The starting design is a helical minibinder of 79 residues, set against a NadR/Ttd14 AAA domain-containing protein from Nitrobacteraceae. Structures and effects on binding alike are computed predictions, not measurements.

Target sequence: MKVINLWAGPGAGKSTTAAGLFFKMKCAGYKVELVTEYAKDLTYERQWALRRCQMHVSREQARRQARLIGQVDFCITDSPLLLGLHYARPRDLPSVQRFVERQWGLYENVNFYLNRVKPYQSYGRSGNEDGARTIDRSLRILLDERGMSYCRLDGDEHAPERILHFLKLTGHLD

Starting design: MKEELKELKKELAKQFRKVLNGEITEDGLKELLDLMKRLIDVLKKYIEENGKDAKKEIEYLEYLKKAKEFYLSKYKKLQ

Predicted complex (target, then binder):
Amino acid sequence: MKVINLWAGPGAGKSTTAAGLFFKMKCAGYKVELVTEYAKDLTYERQWALRRCQMHVSREQARRQARLIGQVDFCITDSPLLLGLHYARPRDLPSVQRFVERQWGLYENVNFYLNRVKPYQSYGRSGNEDGARTIDRSLRILLDERGMSYCRLDGDEHAPERILHFLKLTGHLD
Amino acid sequence: MKEELKELKKELAKQFRKVLNGEITEDGLKELLDLMKRLIDVLKKYIEENGKDAKKEIEYLEYLKKAKEFYLSKYKKLQ
Repeated sequence: MKVINLWAGPGAGKSTTAAGLFFKMKCAGYKVELVTEYAKDLTYERQWALRRCQMHVSREQARRQARLIGQVDFCITDSPLLLGLHYARPRDLPSVQRFVERQWGLYENVNFYLNRVKPYQSYGRSGNEDGARTIDRSLRILLDERGMSYCRLDGDEHAPERILHFLKLTGHLD
Repeated sequence: MKEELKELKKELAKQFRKVLNGEITEDGLKELLDLMKRLIDVLKKYIEENGKDAKKEIEYLEYLKKAKEFYLSKYKKLQ
């Protein structure tokens, strides 16, 4: 199974891009499923203790992806399994890393990084934006330090179409 | 010939990532176009040898031709 991984900091359009790509691929007749971010479920359910346990988050994220093996050709996710390396506390990192690396190895991974569209002036006042851009840098460092191949593109309304174009052009959809 | 197609697709993906990850440059587009031309030429030969059994390759060829025209237009605008 091929996994299309969308990498971005919070608010950079990864969930919208994942949904748009899923729509386009379904309409084109591909056997594809969308695996969304489990940590958001825990946030909406107010399960704060579980949300802070990266091993729990990573296990459930991996389970949701692994159940698709042998049933579809493609998985789209806005929560790449290796994203757990960014969120794991130093104490938990060795066990989380061993787990997510093993799970990552089950798939052919195709990676896209979504550049944050520069915010309008109304967004430039929030400390949340500064924190989000720090995460953006940390994710790029993670990808680069691991020697991972990825495509950069703007996290705008055209991102799904550009991702689909890359996949077609390079023969990933064969 | 299948092995040559696989290697050219890998080279194309690598070059296309470079074009997407950096600024679009004349040299970057030229290398992309050269790889697309090579892939088109090998793909045409494969289709000629395999006929109607190469249905997916025919569809891929038509997509590559359209994409090459698009990037050629971008290349000419930078000259």

The binder's first and third helices rest on a helix near the target's C-terminus and the strand beside it. Below, residues numbered up to 79 are the binder's, and higher numbers are the target's.

On the first helix, L12 lies against L169, A13 against T170, and F16 across H165, F166 and L169. R17 spans S149, Y150, C151 and F166, L20 touches C151, and N21 hydrogen-bonds to the backbone of Y150 and R152. K9 forms a salt bridge with D174. The third helix supplies tyrosines: Y60 bonds to the backbone of L169, and Y63 and Y71 to H165. Each round makes one mutation in the running best, initially this design, and is compared with it.

How does binding shift, if at all, with L64F? It is predicted to shift sharply downward. L64, on the third helix, only grazes the target's L169, yet with phenylalanine there the model cannot place the binder with confidence. A rigid ring may not fit the space that leucine occupies.

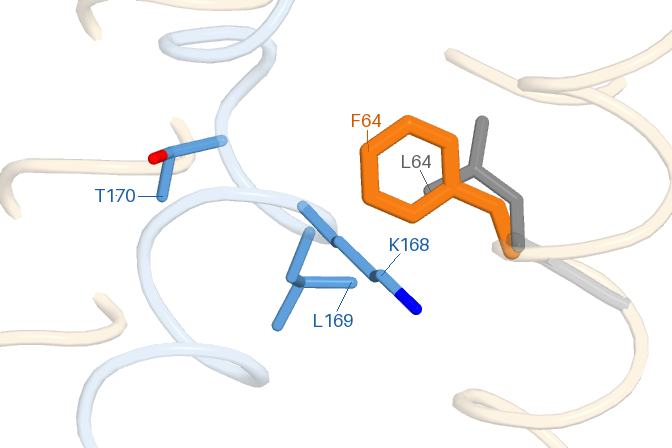
L64F laid onto the earlier pose near K168, L169 and T170, with the old side chain gray, the new one orange and target residues blue. Dashes in these pictures mark polar contacts in a single prediction; the text follows the consensus of the predictions, so the two can differ.

Is R17M a good idea or a bad one for binding? A bad one, as predicted affinity drops. Methionine keeps arginine's contacts with C151 and F166 but gives up S149 and Y150. N21 also leaves C151, while M36 reaches L169. Arginine's broad, polar tip probably suits this edge of the site better.

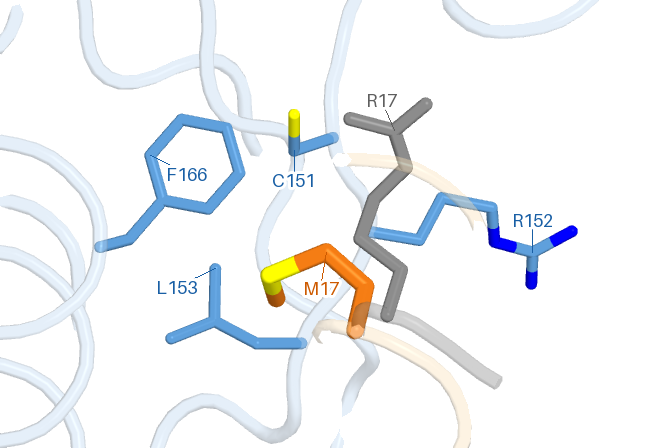
R17M near C151, R152, L153 and F166, with the old binder laid onto the new pose.

Which word fits binding with L64W, stronger or weaker? Much weaker, by prediction. Leucine's light touch on L169 gives way to a complex with no dependable arrangement. Tryptophan is larger still than phenylalanine, which supports the inference that room is limited here.

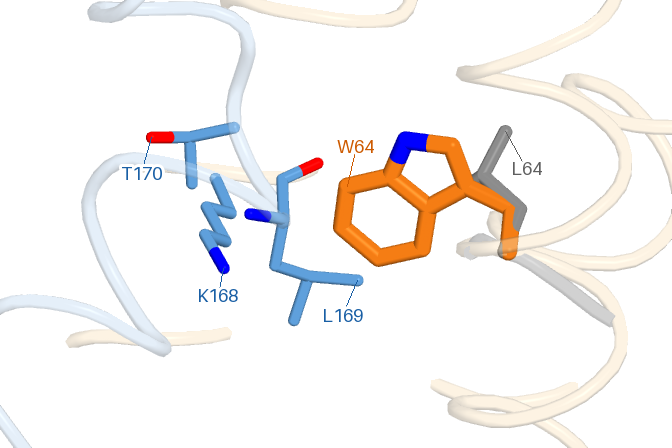
L64W laid onto the earlier pose near K168, L169 and T170.

Which direction does binding move with L20M? Upward, in the model. Both side chains lie against C151 from the end of the first helix, so no new partner explains the gain. Unbranched, flexible methionine may simply settle more closely on the target's strand. L20M joins the running best.

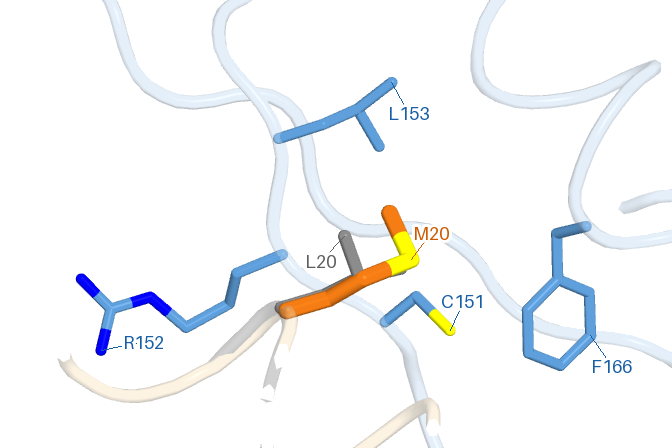
L20M beside C151, R152, L153 and F166.

Can you tell how binding shifts, if at all, with L64M? Predicted binding hardly shifts. Methionine makes fuller contact with L169 than leucine does, to no clear benefit. The position seems to accept a hydrophobic side chain of about leucine's size, and the running best keeps L64.

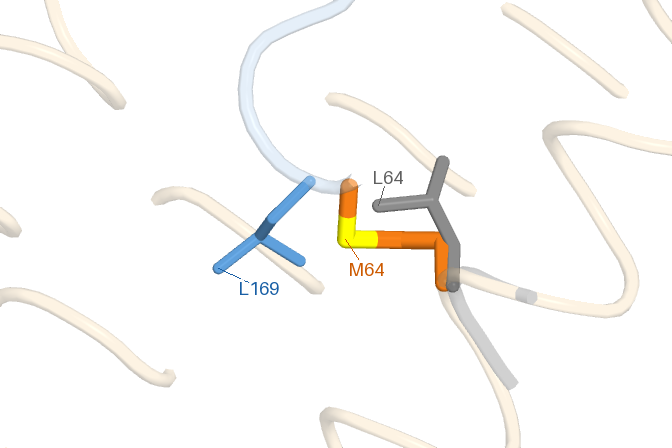
L64M beside L169.

What about Y63P, good idea or bad? Bad, with a steep fall in computed binding. Y63 hydrogen-bonds to H165 and covers H165, K168 and L169, whereas the proline variant finds no reliable placement. Proline removes both ring and hydroxyl and tends to disrupt helices, so either lost contacts or a distorted third helix could be responsible.

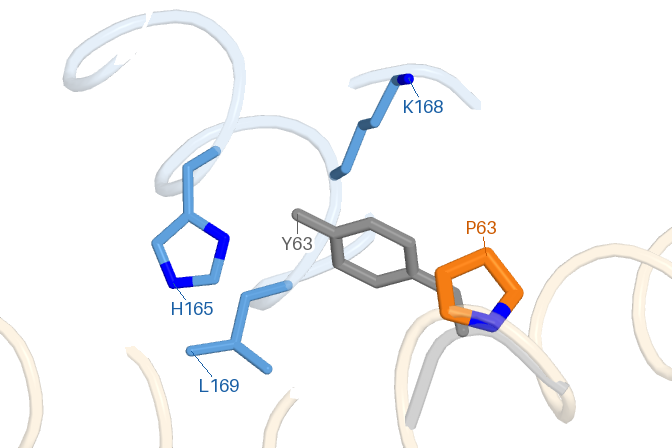
Y63P laid onto the earlier pose near H165, K168 and L169.

Pick the word for binding with Y60Q: stronger or weaker? The prediction is far weaker. Y60 bonds to the backbone of L169 and rests against L169 and G171. Glutamine trades all of this for a hydrogen bond to D174, which apparently cannot replace a ring fitted over the end of the target's helix.

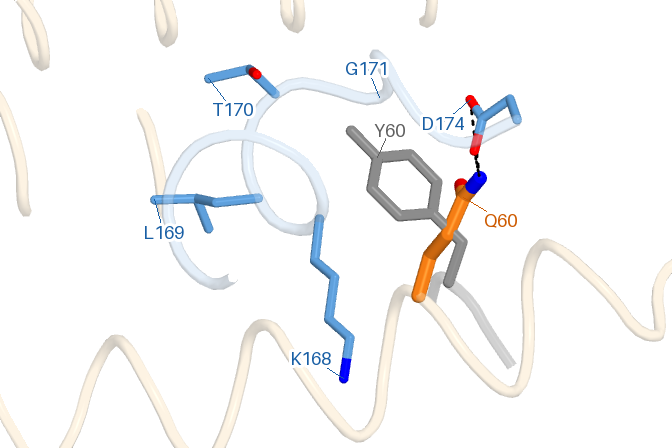
Y60Q near K168, L169, T170, G171 and D174.

Which way does R17K move binding? Steeply downward, the model predicts. Lysine keeps the positive charge, still touches Y150, C151 and F166, and hydrogen-bonds to S149, while M36 gains contact with L169. The contacts do not explain so large a loss. Since methionine also falls short, arginine's reach and flat guanidinium group may matter more than charge alone.

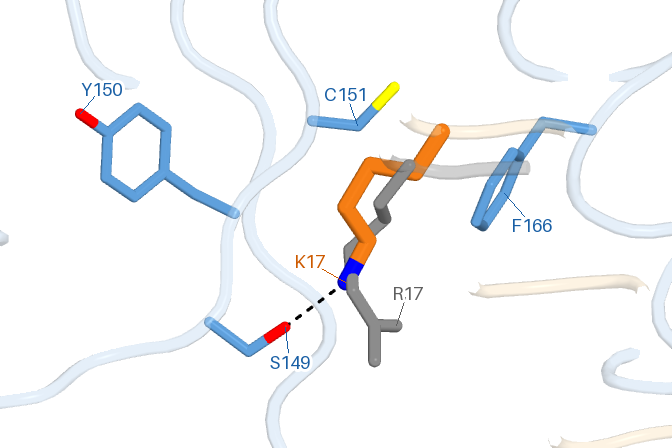
R17K near S149, Y150, C151 and F166.

Does binding shift with N21M, and if so, how? It is expected to shift far downward. Asparagine bonds to the backbone of Y150 and R152 and touches C151 and R152, but methionine merely leans on R152. R17 loses S149, and M20's new contacts with L153 and R162 do not compensate. Exposed backbone along a strand probably needs a polar partner.

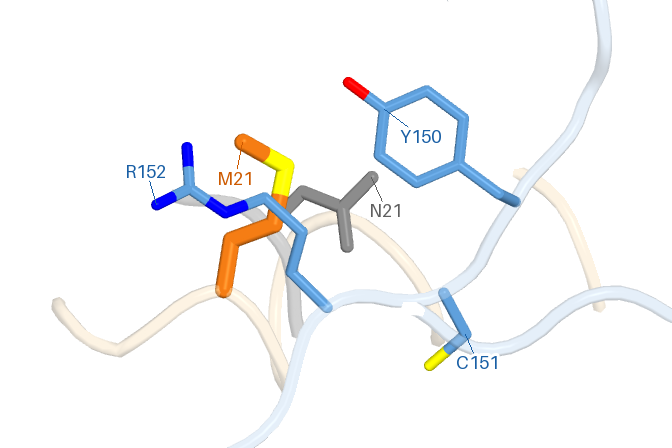
N21M near Y150, C151 and R152.

Would L78A be a good or a bad idea for binding? Good, since predicted affinity rises. Neither side chain makes lasting contact with the target from this end of the third helix. Elsewhere, M20 gains L153 and R162, and M36 gains L169. R17 leaves S149 and Y150, and N21 loses its bond to Y150.

The effect is presumably indirect, perhaps a small change in how the helices sit. The same added contacts appear in weaker variants, so they do not explain it by themselves. The running best now carries L20M/L78A.

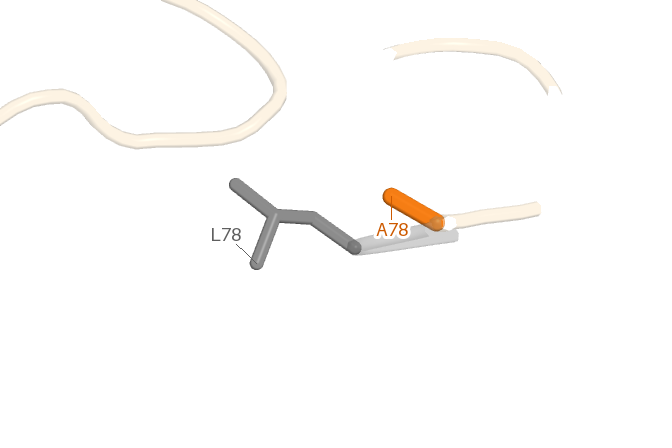
L78A, with no target residue close enough to be drawn.

Stronger or weaker: which describes binding with L64G? Far weaker, as modelled. Leucine only brushes L169, but with glycine the binder's position becomes uncertain. Glycine likely leaves a cavity and loosens the helix. With rings also faring poorly and methionine tolerated, this position appears to need a medium-sized filler that supports the binder's fold.

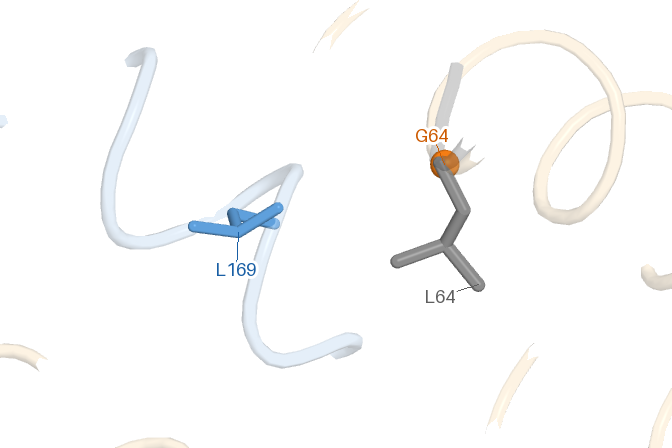
L64G laid onto the earlier pose near L169.

Where does binding go with N21F? A long way down, by prediction. In the running best, N21 rests on R152 and hydrogen-bonds to it, including backbone to backbone. The phenylalanine variant yields no trustworthy pose. Like methionine, the ring lacks asparagine's amide, and its bulk may also hold the binder away from the strand.

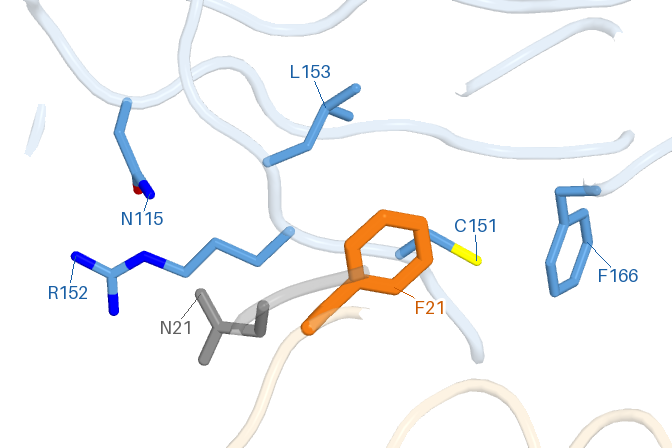
N21F near C151, R152, L153 and F166.

What shift in binding, if any, comes with F16I? The computed shift is downward. Isoleucine keeps F166 and L169 but no longer reaches H165. M20 loses L153 and R162, and M36 loses L169, although R17 regains S149 and Y150 and N21 bonds to Y150 again. A broad ring seems to cover this face of the target's helix better than a short, branched chain.

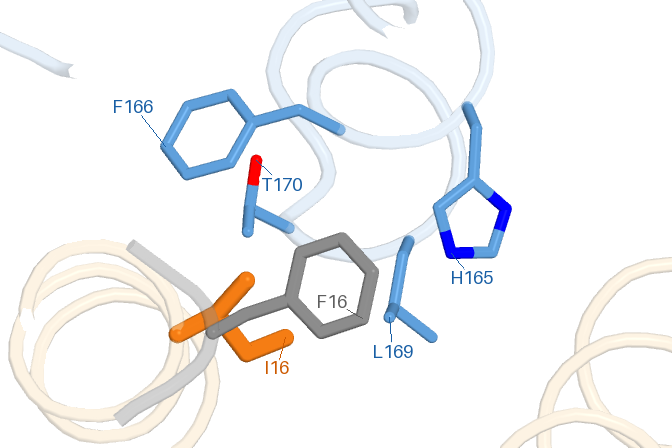
F16I near H165, F166, L169 and T170.

And L12S, a good idea or a bad one? A bad one, for predicted binding drops heavily. L12 presses on L169, and with serine the model settles on no convincing complex. A small hydroxyl group is a poor partner for leucine, so the mutation probably opens a gap in the hydrophobic center of the interface.

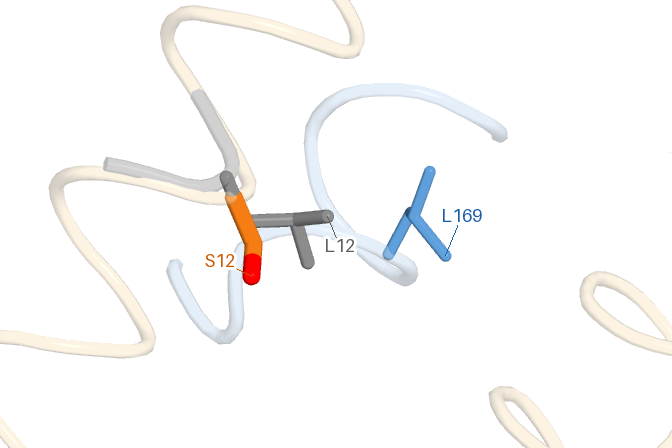
L12S laid onto the earlier pose near L169.

Is the word for binding with A13V stronger or weaker? Much weaker, according to the model. Valine touches T170 just as alanine does, while R17 picks up S149 and N21 bonds to the backbone of R152. Nothing in these contacts accounts for the drop. Valine's branches may crowd a close approach between the helices, and it is also a poorer helix former than alanine.

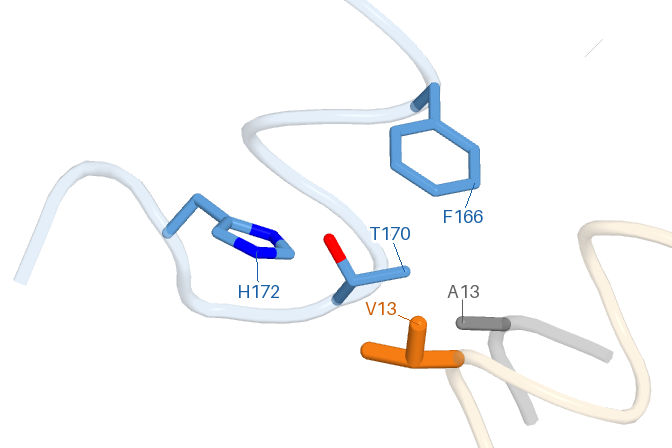
A13V near F166, T170 and H172.

In which direction does Y60W take binding? Downward, as predicted. Tryptophan keeps the bond to L169's backbone and the contact with G171, but its ring rests on T170 in place of L169. N21 gains a bond to the backbone of R152. The loss is milder than with glutamine, suggesting that an aromatic hydrogen-bond donor helps and that tyrosine's shape fits best. Both substitutes give up packing against L169.

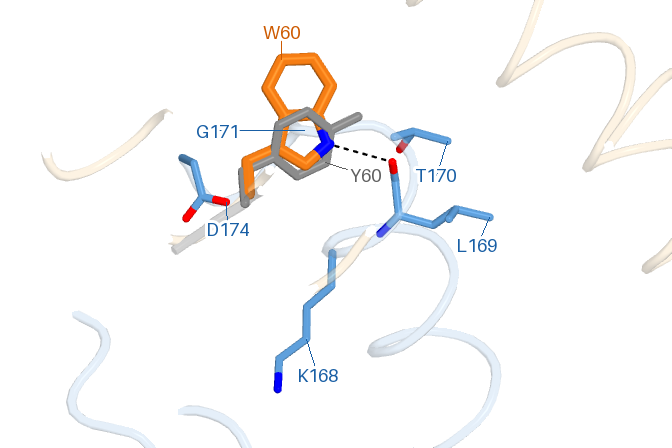
Y60W near K168, L169, T170, G171 and D174.

How, if at all, does M36F shift binding? Computed binding stays about level. From the second helix, methionine and phenylalanine both touch L169, and the only other change is that K56 leaves D174. Either hydrophobic side chain seems adequate here, and M36 stays.

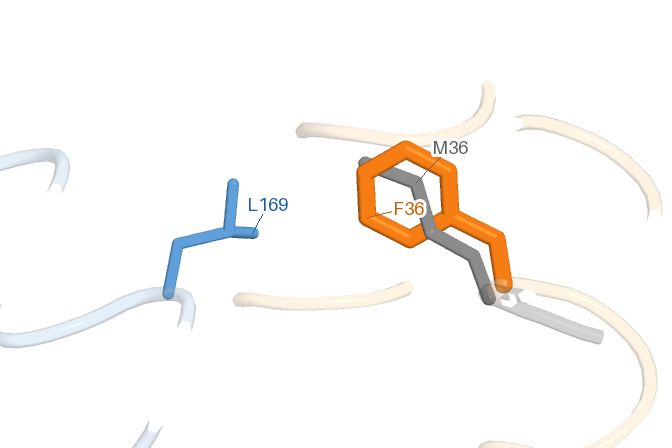
M36F beside L169.

Is E57K a good idea or a bad idea for binding? A good one, with a rise in predicted affinity. E57, on the third helix, has no persistent target contact, whereas lysine lies against D174 and forms a salt bridge with it. Reversing the charge plausibly turns repulsion into attraction at the target's acidic end. R17 also recovers S149 and Y150, and N21 bonds to the backbone of R152. E57K is carried forward.

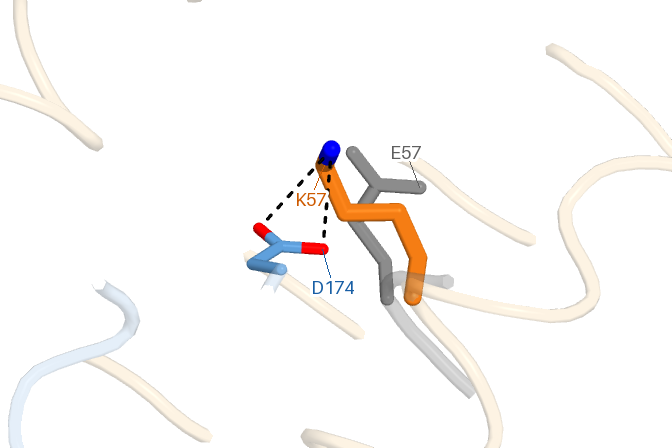
E57K beside D174.

The best design overall is L20M/E57K/L78A. It is predicted to bind far better than the starting design, and its interface is modelled with confidence.

Final design: MKEELKELKKELAKQFRKVMNGEITEDGLKELLDLMKRLIDVLKKYIEENGKDAKKKIEYLEYLKKAKEFYLSKYKKAQ

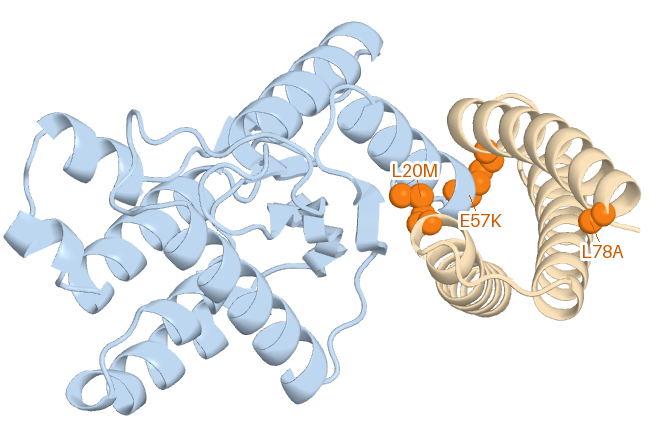
The whole final complex, with the target pale blue, the binder pale orange and the side chains that differ from the start as orange spheres.

The predictions favor a binder that surrounds the target's L169 and covers neighboring H165 and F166. That means leucine at binder position 12, phenylalanine at 16, and tyrosines at 60 and 63, which combine packing with hydrogen bonds. Position 13 does better with small alanine opposite T170. Position 64 takes leucine or methionine, and 36 takes methionine or phenylalanine.

Along the target's strand, they favor arginine at 17, methionine at 20 and asparagine at 21, bonded to R152. Around D174 they favor positive charge, with K57 joining K9 and K56. Away from the interface, alanine is preferred to leucine at 78, for reasons that remain unclear.

The changes predicted to cost binding are rings or glycine at 64, proline at 63, serine at 12, valine at 13, isoleucine at 16 and hydrophobic side chains at 21. The replacements tried for R17 and Y60 are also best avoided, even those that keep the charge or the aromatic character.